Designing a minibinder for the molybdopterin synthase sulfur carrier subunit from Araneoidea

Target sequence: MQEDKVCVKLLFFAKAREVMGKHEMDVLFSPGPYDSKTLRHKVLNSCKDLMPIAESFILALNEEYTDNMTEFSLKDKDEIAVIPPLSGG

Starting binder, 86 residues: MSPYEAMLDLLERIMRSREFREVVEEYYRRFGEEVYRRARRLVRELAREFAREGDPEEVVRRNRPRFIIRLAFAFHRARREAEAAQ

The structures and binding effects described here are all computed predictions rather than measurements.

1. Does mutating the binder from F to H at position 73 and H to D at position 76 hurt or help binding? Prediction: It hurts badly. F73 lies against the target's L11, A60, E63, E79 and A81, while H76 touches its L11, F13 and H23 and hydrogen-bonds to E24. The mutant has no reliable binding pose. Adding polarity and negative charge to this partly greasy, partly acidic patch is a likely cause.

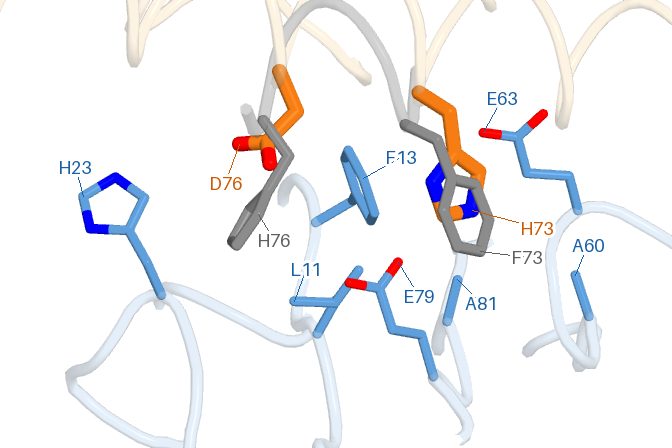
F to H at position 73 and H to D at position 76 near target L11, F13 and E63, with old side chains gray, new ones orange and target residues blue. These views use one predicted model apiece and draw its polar contacts as dashes; a bond that most other predictions lack is treated as absent in the text.

2. Do E to R at position 22 and R to M at position 79 make the binder stick better? Prediction: Yes, binding improves. Position 22 only grazes the target's A14 either way. M79 gives up a salt bridge to target E24 but still rests on H23, and the binder's Y27 gains contact with target F13. This trial cannot divide the credit, and both mutations carry forward.

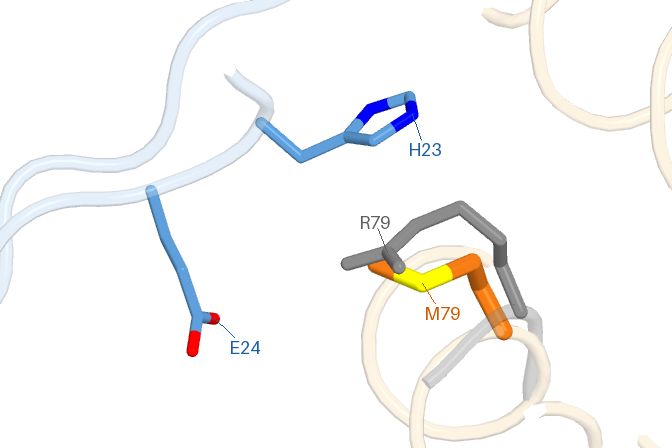
R to M at position 79, beside target H23 and E24.

3. How do Y to F at position 27 and H to V at position 76 compare with the best design so far? Prediction: They probably underperform it. F27 keeps tyrosine's contacts with target F13 and H23. V76 still meets the target's L11 and F13 but loses H23 and the hydrogen bond to E24, which a short, nonpolar side chain cannot make.

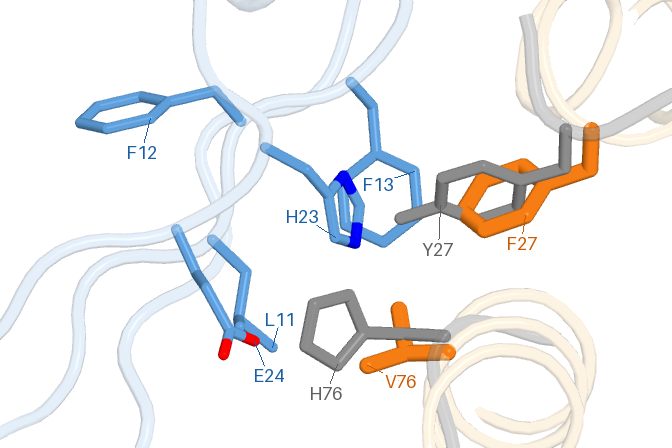
H to V at position 76 and Y to F at position 27, near target L11, F13, H23 and E24.

4. After R to H at position 30 and P to G at position 65, does the binder attach better? Prediction: No, far less well. Position 30 loses its faint contact with target H23. Proline leans on target L86, whereas glycine only skims it, and the binder's E19 loses its hydrogen bonds to target S87. Removing the side chain at 65 may loosen the hold on the target's tail.

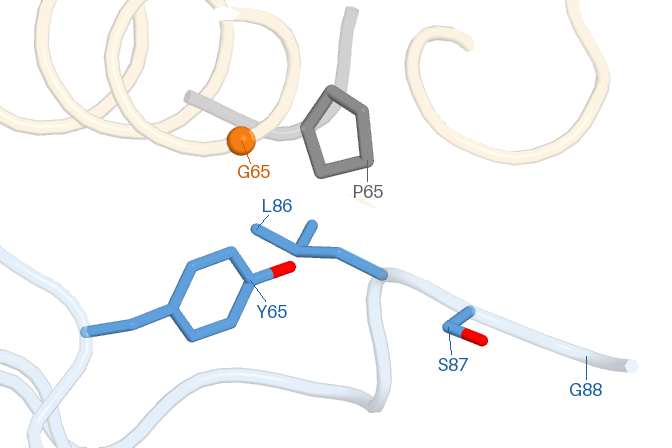
P to G at position 65, near target Y65 and L86.

5. Does H to Y at position 76 hurt or help? Prediction: It hurts. Tyrosine keeps target L11 and the hydrogen bond to E24 but loses F13 and H23. Elsewhere, the binder's E19 lets go of target S87, and its V23 leaves target P84. In this setting, the larger ring seems to fit at the expense of contacts with the tail.

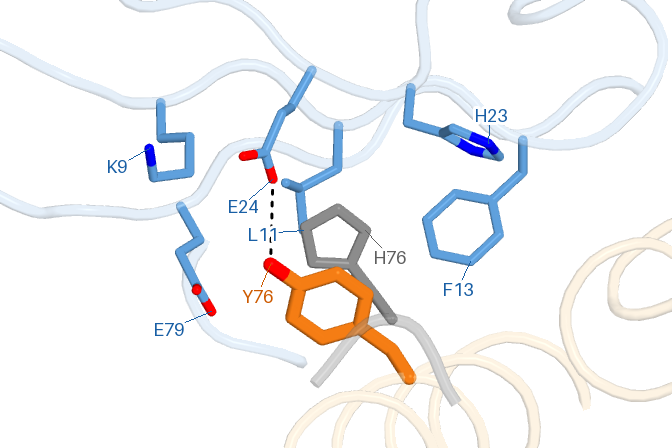
H to Y at position 76, near target L11, F13, H23 and E24.

6. Do E to Q at position 26 and R to M at position 77 tighten binding? Prediction: No, binding gets much worse. E26 forms a salt bridge with target R17, and R77 pairs with target E63 and E79. With both binder residues neutral, no dependable pose emerges, suggesting that one or both charges help position the binder.

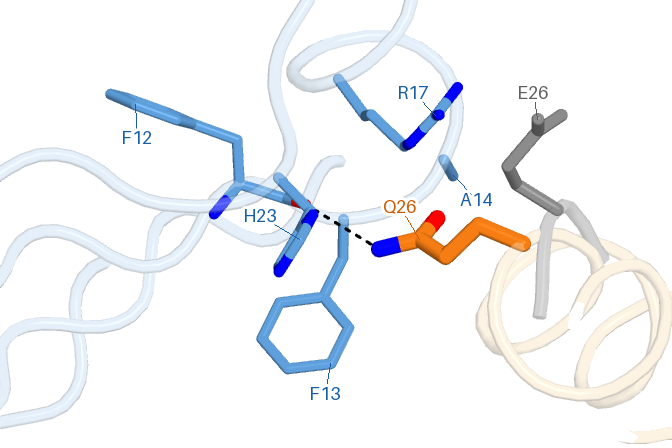
E to Q at position 26, near target R17 and H23.

7. How does the binder fare with R to G at position 52 and P to R at position 65? Prediction: It probably outperforms the best design so far. Position 52, in a binder loop, has no lasting target contact either way. Where proline meets only target L86, the long arginine also reaches Y65, G88 and G89. The binder's R22 picks up target P84 too. Wider coverage of the tail is the likelier explanation, and both mutations stay.

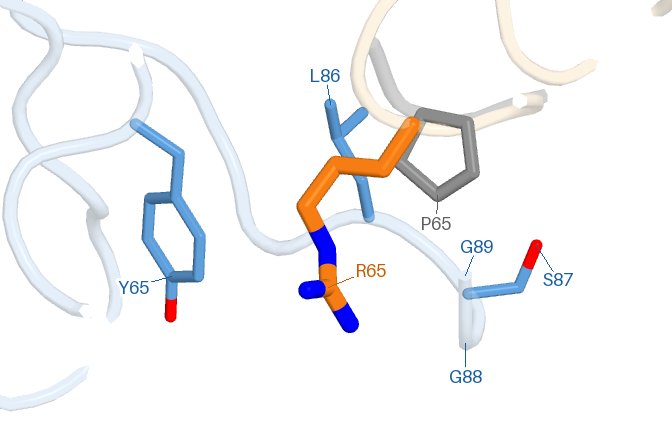
P to R at position 65, alongside target Y65, L86, G88 and G89.

8. Is attachment stronger after Y to F at position 27 and I to V at position 68? Prediction: No, it is much weaker. F27 keeps target F13 but loses H23, V68 still touches target L86, and the binder's R22 slips off target P84. Each mutation trims a side chain, but these modest contact changes do not fully explain so large a drop.

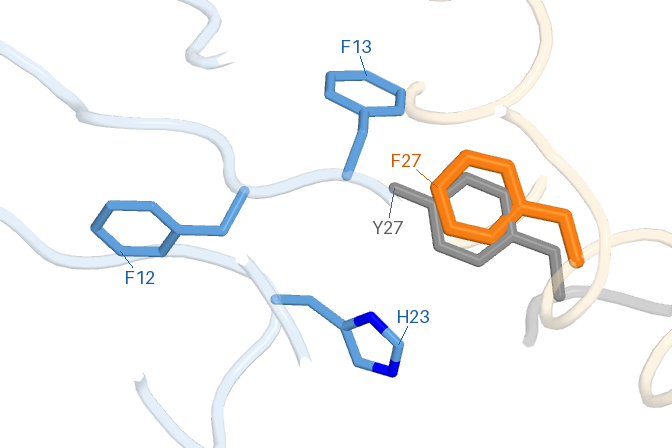
Y to F at position 27, near target F13 and H23.

9. Do R to D at position 62 and R to L at position 70 help or hurt? Prediction: They hurt a great deal. Position 62 loses a glancing contact with target G89. L70 still touches target E63 but cannot form arginine's salt bridge with it. Removing positive charge beside an acidic surface plausibly contributes.

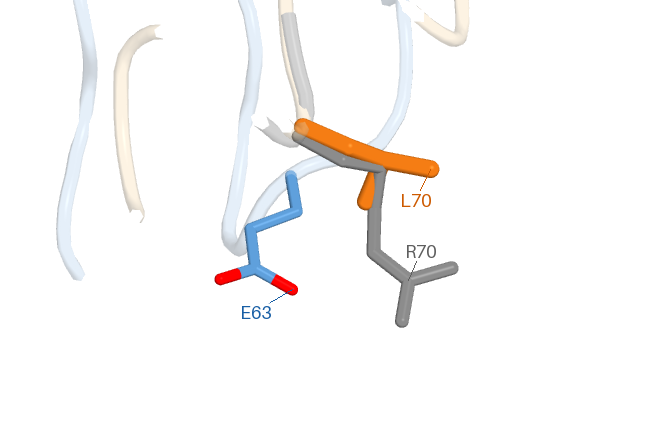
R to L at position 70, beside target E63.

10. Does the binder hold on better with R to Y at position 30 and R to V at position 80? Prediction: No, binding is far worse. R30's hydrogen bond to target H23 disappears. V80 touches that histidine and avoids arginine's repulsion from target K9, but gives up a salt bridge to target E79. The lost polar contacts may outweigh those gains.

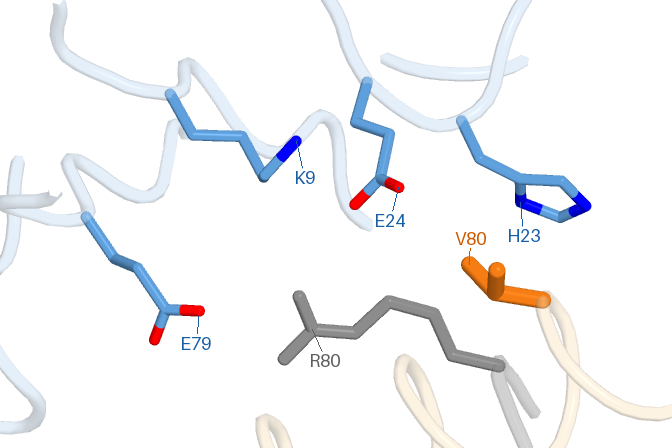
R to V at position 80, near target K9, H23, E24 and E79.

11. How does M to R at position 79 measure up to the best design so far? Prediction: It probably falls far short. Restoring arginine keeps the contact with target H23 and recovers the salt bridge to E24, while the binder's R22 loses target P84. The contacts do not make the reason clear, but this lone mutation supports methionine here and shows that an extra salt bridge need not help.

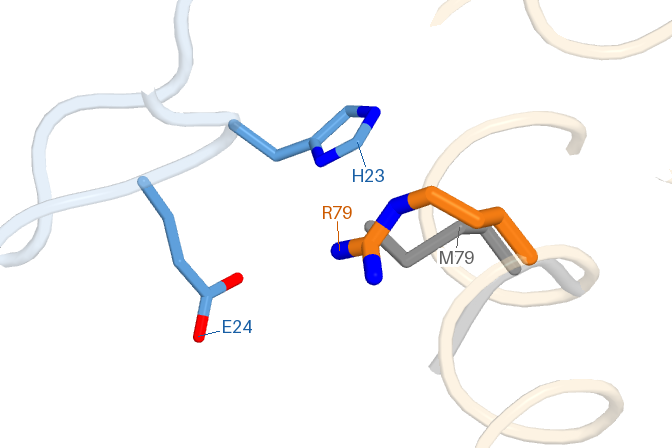
M to R at position 79, beside target H23 and E24.

12. After E to Y at position 26 and I to L at position 68, does the binder attach better? Prediction: No, much less well. Y26 touches target A14 and replaces the salt bridge to R17 with a hydrogen bond, while L68 loses target L86. The binder shifts, and its E19 releases target S87. Both the charge at 26 and the shape at 68 may matter.

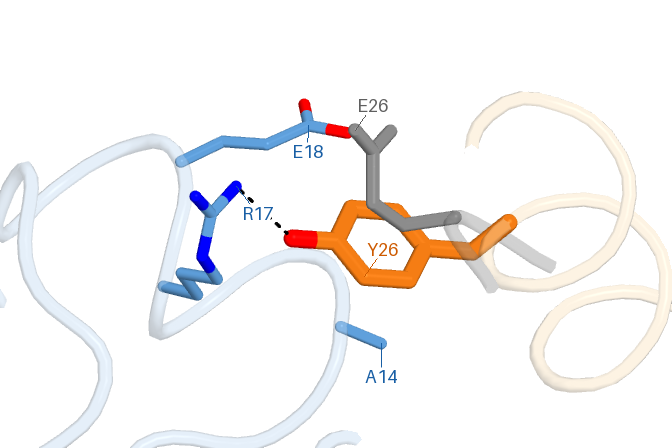
E to Y at position 26 near target A14 and R17, with the old binder laid onto the new pose.

13. Do Y to D at position 27 and I to V at position 69 hurt or help binding? Prediction: They hurt severely. D27 trades packing against target F13 and H23 for a salt bridge with R17. The shorter V69 keeps target A60, E63 and I83 but no longer reaches Y65 or L86. The new charge pair apparently cannot repay the lost packing.

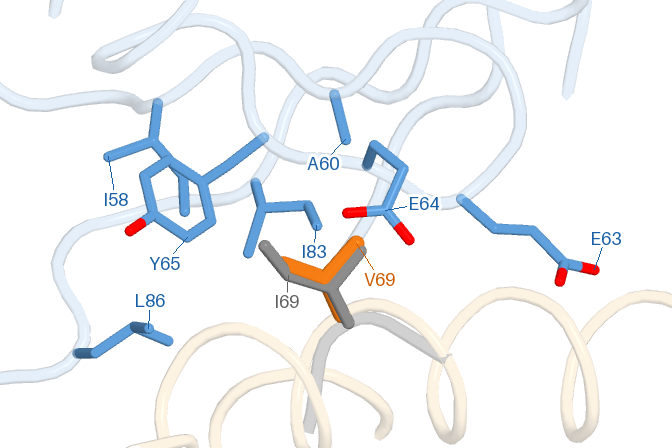
I to V at position 69, among target A60, E63, Y65, I83 and L86.

14. Do E to D at position 19 and H to I at position 76 improve the grip? Prediction: No, it weakens sharply. D19 preserves glutamate's contacts with target L86 and S87. I76 retains only target F13, losing L11, H23 and the hydrogen bond to E24. That makes position 76 the stronger suspect, though the mutations come as a pair.

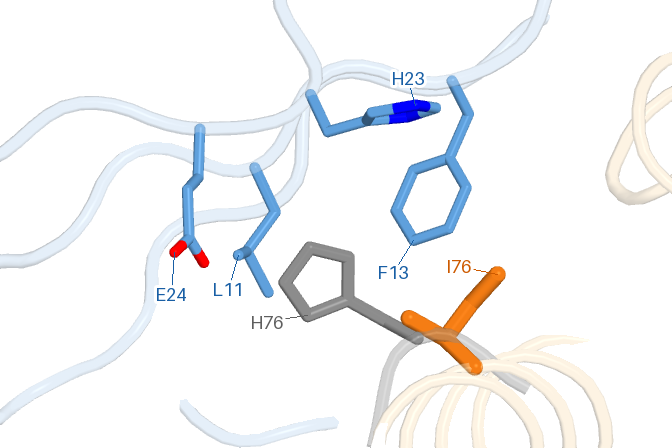
H to I at position 76, near target L11, F13, H23 and E24.

15. How do Y to K at position 27 and I to F at position 69 stand against the best design so far? Prediction: They probably do far worse. K27 leaves target F13 and H23. F69 keeps target I83 and L86 but exchanges A60, E63 and Y65 for F13 and P84. The binder moves and its E19 loses the tail, perhaps because the ring is too bulky for isoleucine's place.

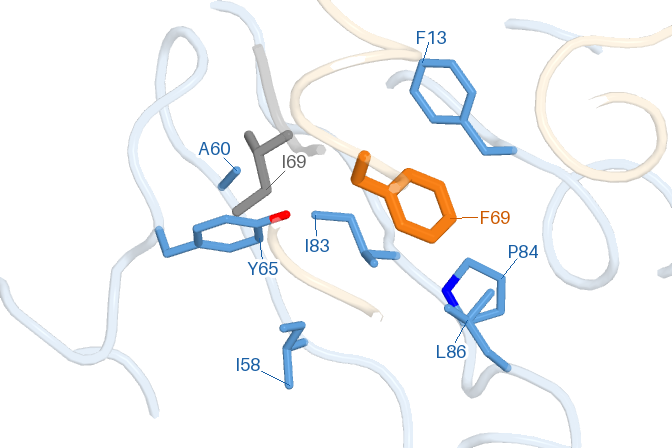
I to F at position 69, among target F13, A60, I83, P84 and L86.

16. On the current binder, does H to Y at position 76 strengthen attachment? Prediction: Yes, it attaches better, and the mutation is kept. Tyrosine loses target H23 but holds L11, F13 and the hydrogen bond to E24. Unlike in trial 5, the F13 contact survives, as do the binder's bonds from E19 to target S87. Only positions 52 and 65 differ between those trials, so R65 may steady the tail enough to accommodate the larger ring.

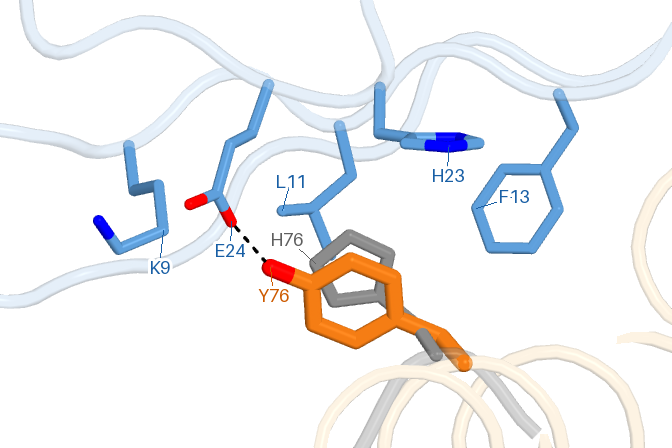
H to Y at position 76, near target L11, F13, H23 and E24.

17. Do E to Q at position 19 and R to V at position 70 help or hurt? Prediction: They hurt considerably. Q19 stays against target L86 but loses the hydrogen bonds to S87, and V70 loses target E63 altogether, salt bridge included. The binder's R65 also comes off target L86. Both lost charges may have been useful anchors.

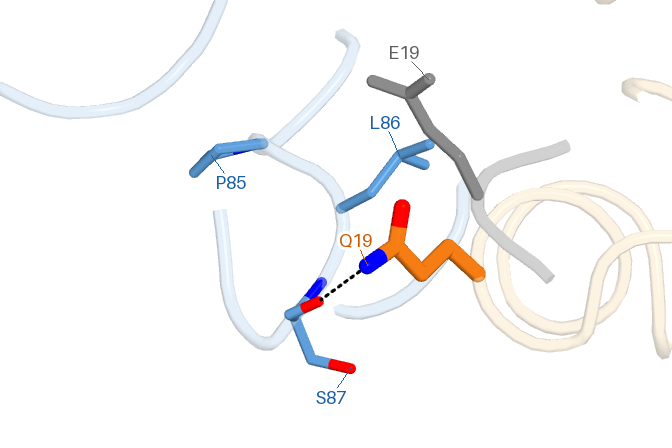
E to Q at position 19, beside target L86 and S87.

18. Does E to A at position 26 make the binder stick better? Prediction: No, binding is much worse. Alanine still touches target R17 but cannot form a salt bridge, and binder contacts with target H23, P84 and L86 thin out. This single mutation points to the value of a negative charge opposite R17, in keeping with the glutamine and tyrosine trials.

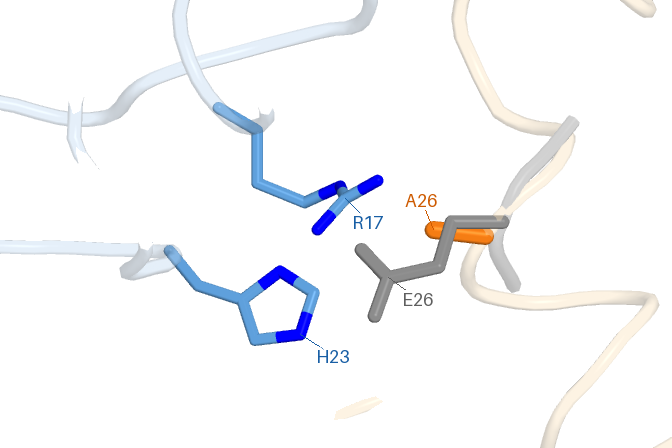
E to A at position 26, near target R17 and H23.

The best design overall comes from trial 16 and is predicted to bind far better than the start, with a confidently modelled interface. It carries E to R at position 22, R to G at position 52, P to R at position 65, H to Y at position 76 and R to M at position 79.

Final binder: MSPYEAMLDLLERIMRSREFRRVVEEYYRRFGEEVYRRARRLVRELAREFAGEGDPEEVVRRNRRRFIIRLAFAFYRAMREAEAAQ

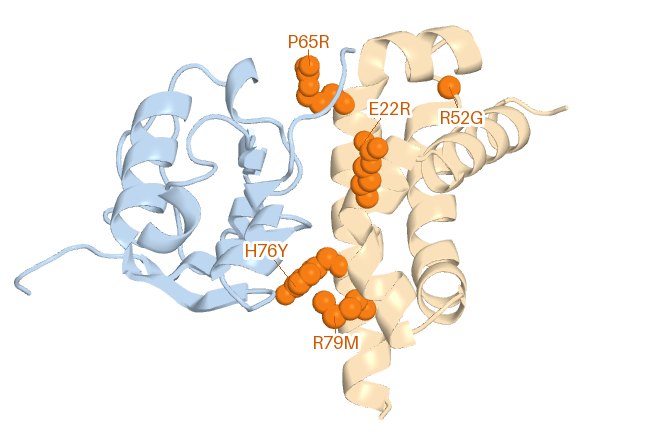
The final complex, with the target pale blue, the binder pale orange and side chains that differ from the start as orange spheres.

For this target, the predictions favor a closely fitted hydrophobic center on the binder's second and fourth helices. Binder V23, Y27 and A72 cover target F13, F73 covers L11 and A81, and I69 sits among A60, Y65, I83 and L86. Position 76 does best with a ring that can also hydrogen-bond to target E24, with tyrosine preferred only once G52 and R65 are present. Methionine suits position 79, against target H23.

Around that center, the predictions favor complementary charges: binder E26 opposite target R17, and arginines at 70, 77 and 80 facing target E63, E79 and E24. Binder R30 hydrogen-bonds to target H23, while E19, the long R65 and I68 hold the tail around target L86 and S87.

The predictions argue against removing the charge at 26 or restoring arginine at 79. On the weaker evidence of paired mutations, they also discourage neutralizing 19, 70, 77 or 80, reshaping the isoleucines at 68 and 69, replacing Y27 or F73, and putting an aliphatic or acidic side chain at 76.